Designing an antibody Fv against a Flavobacteriaceae Tox-MPTase4 domain-containing protein

The binder covers two helical stretches of the target and their adjoining loops, a surface mixing lysines, aspartates and hydrophobic side chains. All structures and binding effects here are computed, and none is measured.

Target sequence: MIKNSTELIAFHEMSHVKHFEEVGEVVYKNLKDLDKEMYVWKQILNNRSKWTKVELNDALKSINRLRVKKYDLEPIKIK

Starting Fv: VH: DVQLQESGPSLVKPSQTLSLTCSVTGDSITSDDWSWIRKFPGNRLEYMGYVSDSGSTVYNPSLKSRISITRDTSKNQYYLDLNSVTTEDTATYYCANENKGYWGQGTLVTVSA VL: DIVLTQSPATLSVTPGNSVSLSCRASQSVGSALHWYQQKSHESPRLLIKYSSKRESGIPSRFRGRGRGTRFRLSINSVETEDFGMYFCQQRLFKLNTFGGGTKLEIK

Structure prediction before any mutation:
Amino acid sequence: MIKNSTELIAFHEMSHVKHFEEVGEVVYKNLKDLDKEMYVWKQILNNRSKWTKVELNDALKSINRLRVKKYDLEPIKIK
Amino acid sequence: DVQLQESGPSLVKPSQTLSLTCSVTGDSITSDDWSWIRKFPGNRLEYMGYVSDSGSTVYNPSLKSRISITRDTSKNQYYLDLNSVTTEDTATYYCANENKGYWGQGTLVTVSA
Amino acid sequence: DIVLTQSPATLSVTPGNSVSLSCRASQSVGSALHWYQQKSHESPRLLIKYSSKRESGIPSRFRGRGRGTRFRLSINSVETEDFGMYFCQQRLFKLNTFGGGTKLEIK
Repeated sequence: MIKNSTELIAFHEMSHVKHFEEVGEVVYKNLKDLDKEMYVWKQILNNRSKWTKVELNDALKSINRLRVKKYDLEPIKIK
Repeated sequence: DVQLQESGPSLVKPSQTLSLTCSVTGDSITSDDWSWIRKFPGNRLEYMGYVSDSGSTVYNPSLKSRISITRDTSKNQYYLDLNSVTTEDTATYYCANENKGYWGQGTLVTVSA
Repeated sequence: DIVLTQSPATLSVTPGNSVSLSCRASQSVGSALHWYQQKSHESPRLLIKYSSKRESGIPSRFRGRGRGTRFRLSINSVETEDFGMYFCQQRLFKLNTFGGGTKLEIK
């Protein structure tokens, strides 16, 4: 059974807020979804000790679906 | 195999609306962003705008309210309307999905009295 | 608005020599900078995506680099089929934009 952590979901949303605050409203609203979601992924990875293996893999799957399906990019791989 | 093909008139008179169709085969236009790009004489490229997978649009501010990009998902086609054209709108017009690298062959549209 | 400034406007080269094309962005685009080739009467062809990633089928003599506001496309040992127009494009923001182009021509 795969469950999304309430803490990971909150961290994800707070990472979007942090991004917004760093770049400002005008820049943020004009960014592509890829850039916004990559910022969040980097925040999750930079804090990887907070996450279980399952939680980290769920976040990885989410960003890789966007990268591969929409943008024709190679999937990110982590050790 | 994905193919994009532009169609429409090759000659348009000033002040009229330039209307083009992009026919897409091999992929669904509801799955990605689909754009219009033009190349002017002198080889300058201009990104005109796109229609997203959700049907929302983003337009180049230089085209202001002259541009409209629409789609018909049942025909798997999307369209460019450019109002009030002048001779400066003479260009080769491309439809494209840039994320996946698909481009039409381009169609030359001349705006002349 | 993001302005991409390409230099030089025209670059004359003898086949076999190497060249470097420049693209400067008016504000940072991170690594979301792409390079296209366009020959006469052809559609643009994607060469490099995301600053340095060669598209499938693109020869290894094409190399991209850069981040932020300064980017370069290098072509080692230019071949006769390489002559034509080269454009940079940013894809960080919702509205993609192109540079003015560099014409690569035979010397």

Numbering runs sequentially along each chain. Binder residues are marked VH or VL; unmarked residues belong to the target. Each variant is compared with the parent sequence, the best design up to that point.

1. VH Asp32 (CDR-H1) grazes Lys70, VH Lys100 (CDR-H3) grazes Lys69, and VL Leu92 (CDR-L3) packs against Leu31 and Asp35, sharing a backbone hydrogen bond with Lys32. Does combining VH D32Y, VH K100R and VL L92I hurt binding? Prediction: Yes, binding suffers. VH Tyr32 packs against Lys69 and Lys70, VH Arg100 makes only glancing contacts, and VL Ile92 keeps the leucine's partners. These contacts do not explain the loss.

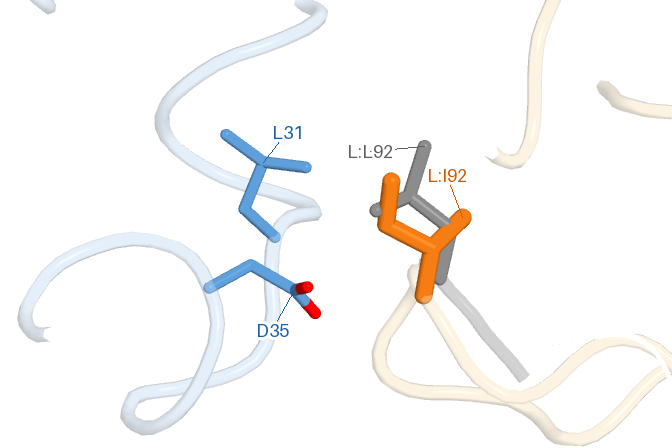
VL L92I beside Leu31 and Asp35, with the old side chain gray, the new one orange and target residues blue. Dashes in these pictures mark polar contacts in a single prediction; the discussion ignores those that don't recur across predictions.

2. VH Asn99 (CDR-H3) rests against Tyr71. Is VH N99Y positive, negative or null for affinity? Prediction: Negative, most likely. The tyrosine adds a hydrogen bond to the Tyr71 backbone, but those from VL Lys49 to Asp72 and VL Arg91 to Lys32 disappear. The larger ring may displace the binder.

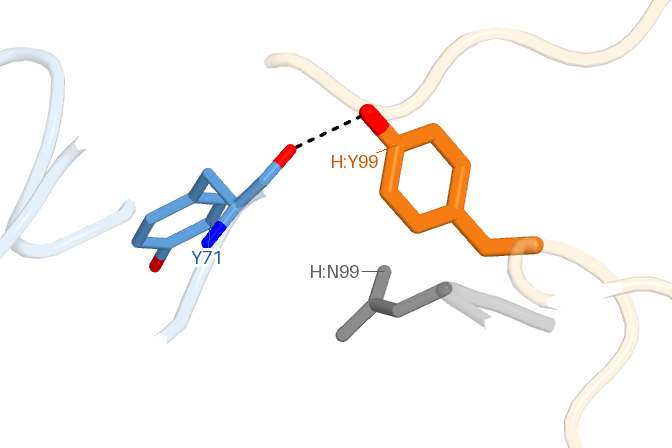
VH N99Y beside Tyr71, with the old binder superimposed on the new pose.

3. VL Phe93 (CDR-L3) packs against Asn30 and Leu31, and its backbone hydrogen-bonds to Lys32. Does VL F93L outperform the parent sequence? Prediction: No, it underperforms. Leucine keeps Asn30 and Lys32 but loses Leu31, suggesting that the ring's reach matters.

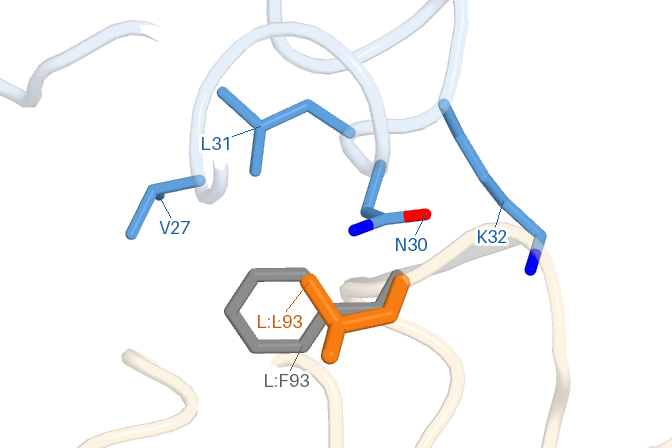
VL F93L with Val27, Asn30, Leu31 and Lys32.

4. VL Arg91 (CDR-L3) hydrogen-bonds to Lys32 through its backbone. Does VL R91H leave binding better or worse? Prediction: Better. Histidine only brushes Lys32, and VL Phe93 loses its bond there, but VH gains contacts: VH Asp32 packs against Lys70, VH Asp53 forms a salt bridge with it, and VH Lys100 bonds to the Lys69 backbone. Removing bulk and positive charge near Lys32 may let the Fv settle better. This replacement is kept.

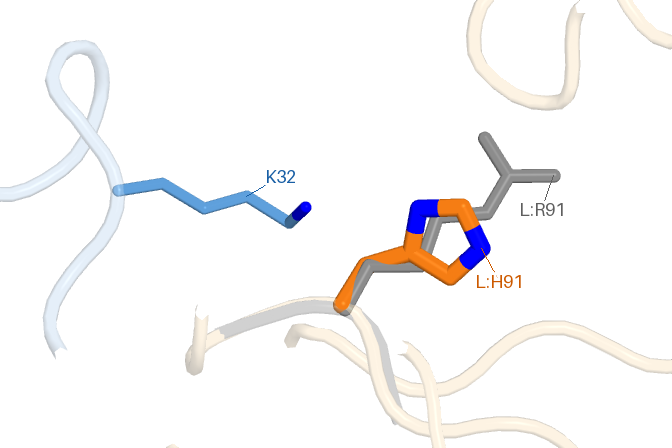
VL R91H beside Lys32.

5. VL Gly30 (CDR-L1) has no lasting contact with the target. Would VL G30K hurt binding? Prediction: No, it helps. The lysine forms a salt bridge with Asp35, and VL Tyr50 gains packing against Leu34. Pairing with that carboxylate plausibly explains the gain, and the replacement joins the parent sequence.

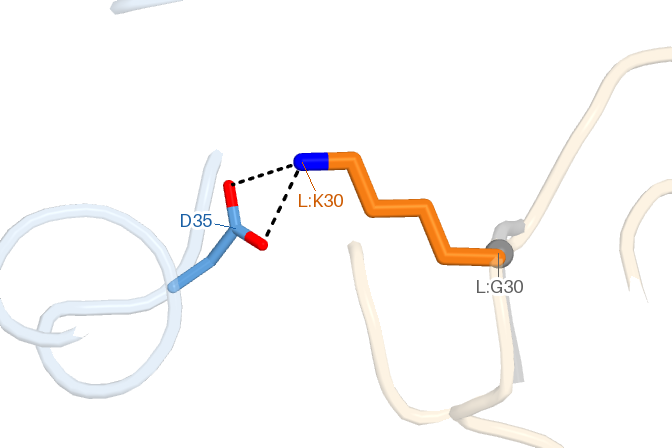
VL G30K beside Asp35.

6. VH Lys100 bonds to the Lys69 backbone, VL Tyr50 (CDR-L2) lies against Leu34 and Leu73, and VL Leu92 covers Leu31 and Asp35. How do VH K100H, VL Y50L and VL L92H together rate for affinity? Prediction: Negative, most likely. VH His100 adds packing and VL His92 hydrogen-bonds to Asp35, but VL Leu50 misses Leu34 and the VL Lys30 salt bridge breaks. Either loss could contribute; no single replacement can be blamed.

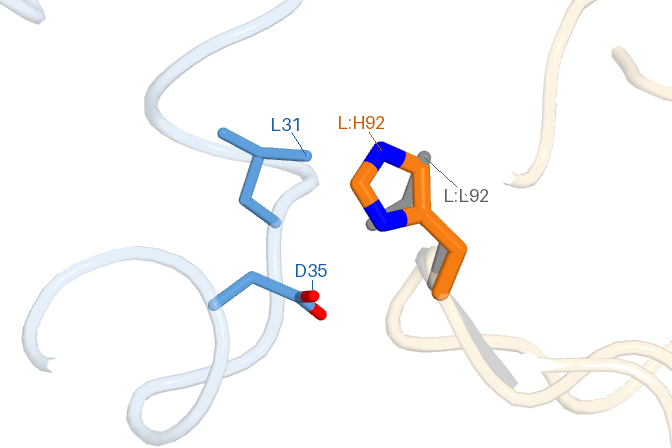
VL L92H beside Leu31 and Asp35.

7. VL Tyr50 and VL Leu92 pack against the target's leucines, while VL Asn96 (CDR-L3) hydrogen-bonds to Lys32. Does a variant with VL Y50H, VL L92G and VL N96Y beat the parent sequence? Prediction: No, it falls far short. VL His50 bonds to the Tyr71 backbone but loses Leu34, VL Gly92 hardly reaches the target, and VL Tyr96 trades a hydrogen bond for packing. The VL Lys30 salt bridge also goes. The combined losses probably outweigh new bonds elsewhere.

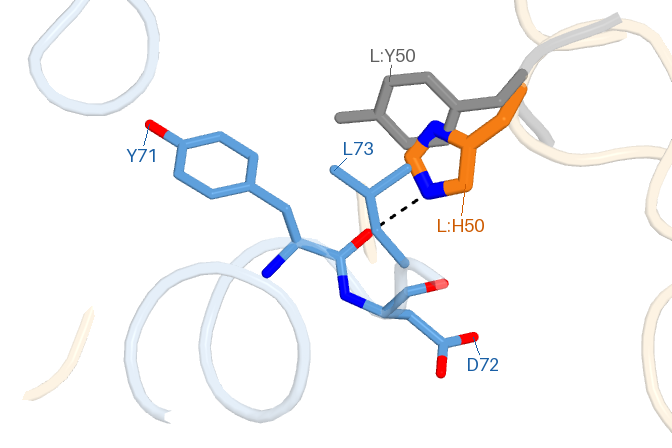
VL Y50H with Tyr71, Asp72 and Leu73, the old binder overlaid on the new pose.

8. VH Asp32 packs against Lys70; VH Glu98 (CDR-H3) and VL Leu95 (CDR-L3) have no persistent target contacts. Is binding better or worse with VH D32N, VH E98D and VL L95V? Prediction: Better. VH Asn32 adds a hydrogen bond to the Lys70 backbone, which an amide can donate and a carboxylate cannot. The other two still make no steady contact. VH Asn99 gains a bond to Lys32 and VH Lys100 packs more extensively, though VL Lys49 loses its salt bridge with Asp72. Credit cannot be divided, and all three replacements carry forward.

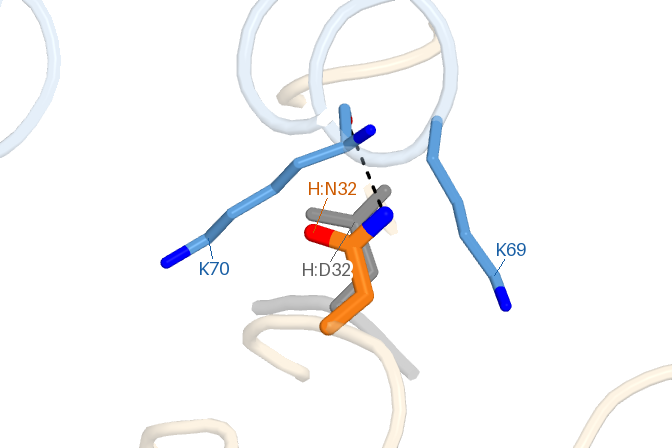
VH D32N beside Lys69 and Lys70.

9. VL Leu92 still covers Leu31 and Asp35 and pairs with the Lys32 backbone. Does VL L92F weaken binding? Prediction: Yes, binding suffers. Phenylalanine retains the packing but loses the backbone hydrogen bond, perhaps because its ring holds the loop away.

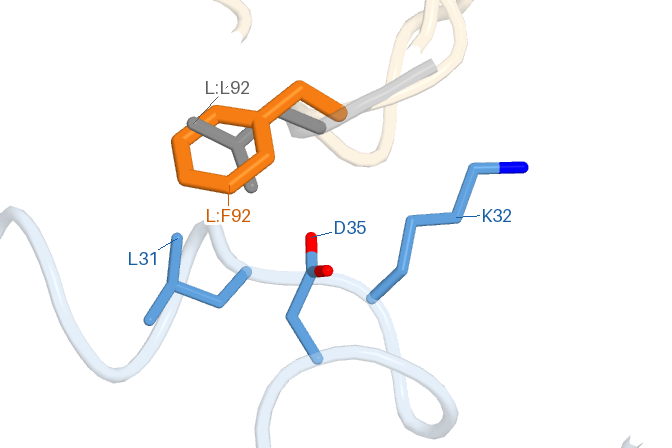
VL L92F with Leu31, Lys32 and Asp35.

10. VL Lys49, a framework residue, hydrogen-bonds to the Tyr71 and Asp72 backbone and touches Leu73. Is VL K49W positive, negative or null for affinity? Prediction: Negative, most likely. Tryptophan packs against Asp72 and Leu73 but makes neither bond, and VL Tyr50 loses Leu34. This loop seems to prefer a flexible hydrogen-bond donor.

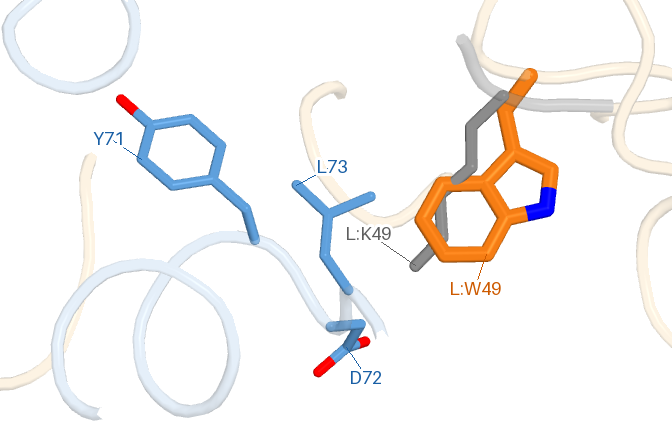
VL K49W with Tyr71, Asp72 and Leu73.

11. VH Asn32 packs against Lys70 and bonds to its backbone. Does VH N32K outperform the parent sequence? Prediction: No, it underperforms. The lysine merely skims Lys69 and Lys70, and VH Asn99 loses its bond to Lys32. A long, positive side chain probably suits two neighboring lysines poorly.

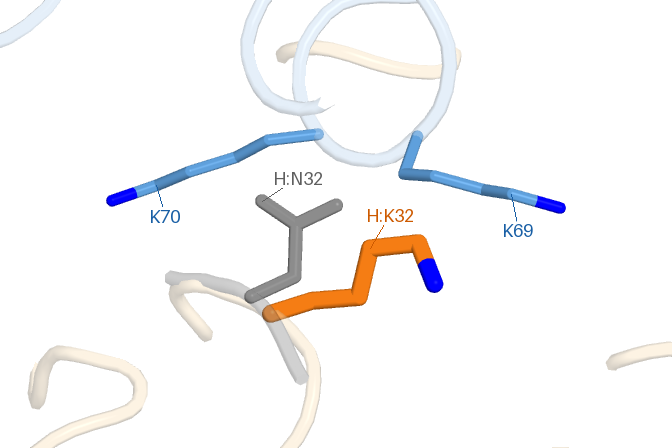
VH N32K beside Lys69 and Lys70.

12. VL Lys94 (CDR-L3) bonds to the backbone of Lys29 and Asn30 and lies along Asn30, Leu31 and Lys32, near the like-charged Lys36. Does VL K94Y leave binding better or worse? Prediction: Worse. Tyrosine keeps only the Asn30 backbone bond and packing against Lys32. The lysine's fit apparently outweighs any repulsion from Lys36.

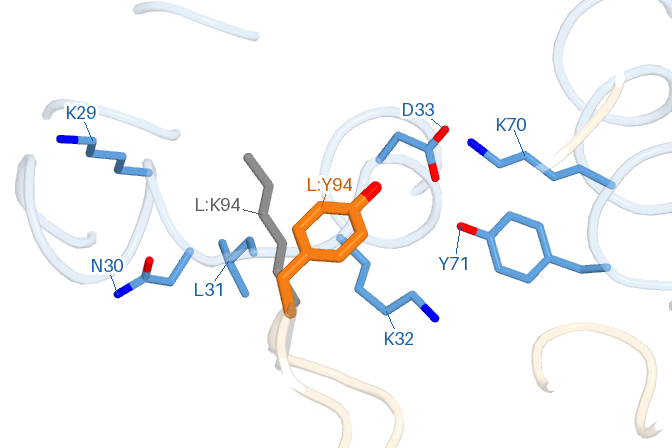
VL K94Y with nearby target residues, including Lys29, Asn30, Leu31 and Lys32.

13. VL Glu55 (CDR-L2), initially close to Asp72, now makes no steady target contact. Does VL E55Q hurt binding? Prediction: No, it is essentially neutral. Glutamine also stays clear of the target. A salt bridge between VH Lys100 and Asp72 disappears, so that pairing may contribute little. The parent sequence keeps the glutamate.

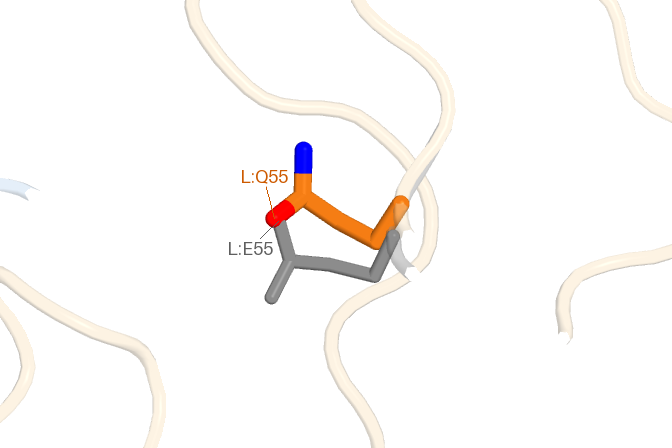
VL E55Q, with no target residue near enough to draw.

14. VH Lys100 bonds to the Lys69 backbone, packs against Lys70 and Asp72, and pairs with the latter's charge. How does VH K100P rate for affinity? Prediction: Negative, most likely. Proline holds none of these contacts, and VH Asn32 lets go of Lys70. New salt bridges from VH Asp33 and VH Asp98 to Lys32 apparently cannot compensate.

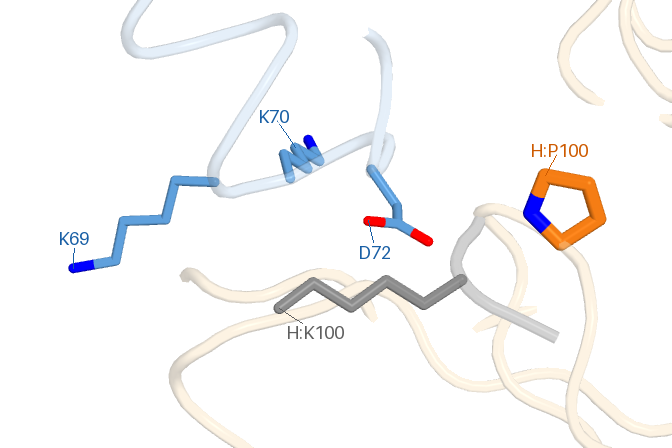
VH K100P with Lys69, Lys70 and Asp72.

15. VH Asn99 contacts Lys32 and Tyr71, VL Tyr50 covers Leu34 and Leu73, and VL Leu92 covers Leu31 and Asp35. Do VH N99Y, VL Y50D and VL L92Q together beat the parent sequence? Prediction: No, the variant is far worse. VH Tyr99 bonds to the Tyr71 backbone but loses Lys32, VL Asp50 drops out of contact, and VL Gln92 has only a hydrogen bond to Asp35. The VL Lys30 salt bridge breaks too. Uncovering the leucines probably compounds the cost that VH N99Y shows alone.

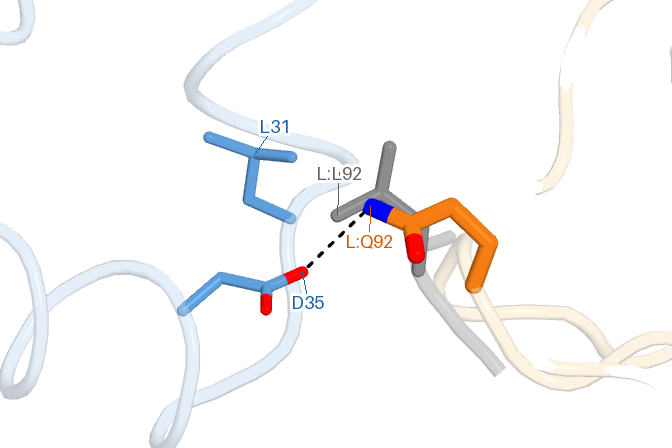
VL L92Q beside Leu31 and Asp35.

16. VL Leu92 supplies packing against Leu31 and Asp35 and a backbone bond to Lys32. Is binding better or worse with VL L92G alone? Prediction: Worse. Glycine leaves only faint contacts, and both the backbone bond and the VL Lys30 salt bridge vanish. Since phenylalanine also loses ground, leucine's size and shape seem to matter.

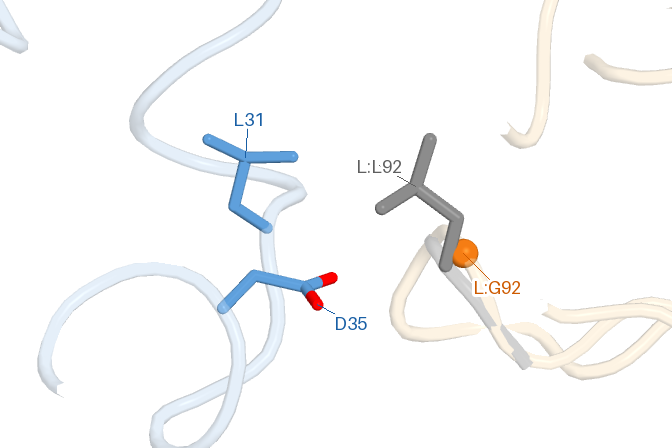
VL L92G beside Leu31 and Asp35.

The best design overall is variant 8, which carries VH D32N and E98D with VL G30K, R91H and L95V. It is predicted to bind far better than the starting Fv, and its interface is modelled with confidence.

Final Fv: VH: DVQLQESGPSLVKPSQTLSLTCSVTGDSITSNDWSWIRKFPGNRLEYMGYVSDSGSTVYNPSLKSRISITRDTSKNQYYLDLNSVTTEDTATYYCANDNKGYWGQGTLVTVSA VL: DIVLTQSPATLSVTPGNSVSLSCRASQSVKSALHWYQQKSHESPRLLIKYSSKRESGIPSRFRGRGRGTRFRLSINSVETEDFGMYFCQQHLFKVNTFGGGTKLEIK

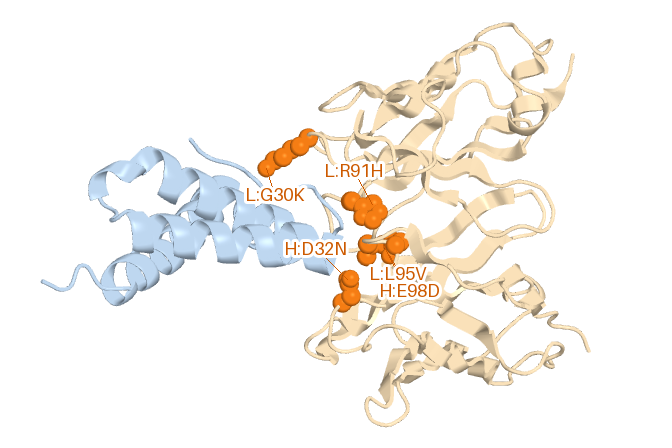
The final complex, with the target pale blue, the binder pale orange and side chains that differ from the start as orange spheres.

Along Lys29 to Asp35, the predictions favor leucine at VL 92 and an aromatic ring at VL 93 to cover Leu31, lysine at VL 94 to reach the backbone, and lysine at VL 30 to pair with Asp35. Beside Lys32, they prefer histidine to arginine at VL 91.

Along Lys69 to Leu73, they favor hydrogen-bond donors facing the backbone: asparagine at VH 32 and lysines at VH 100 and VL 49. VH Asp33 and VH Asp53 meet the charge of Lys70, and the compact VH Asn99 links Tyr71 with Lys32. VL Tyr50 spans Leu34 and Leu73, although its replacements appear only in combinations.

The predictions disfavor bulky rings at VH 99 and at VL 49, 92 and 94, smaller side chains at VL 92 or 93, lysine at VH 32 and proline at VH 100. A new hydrogen bond is not expected to help much if it costs the packing and bonds already in place.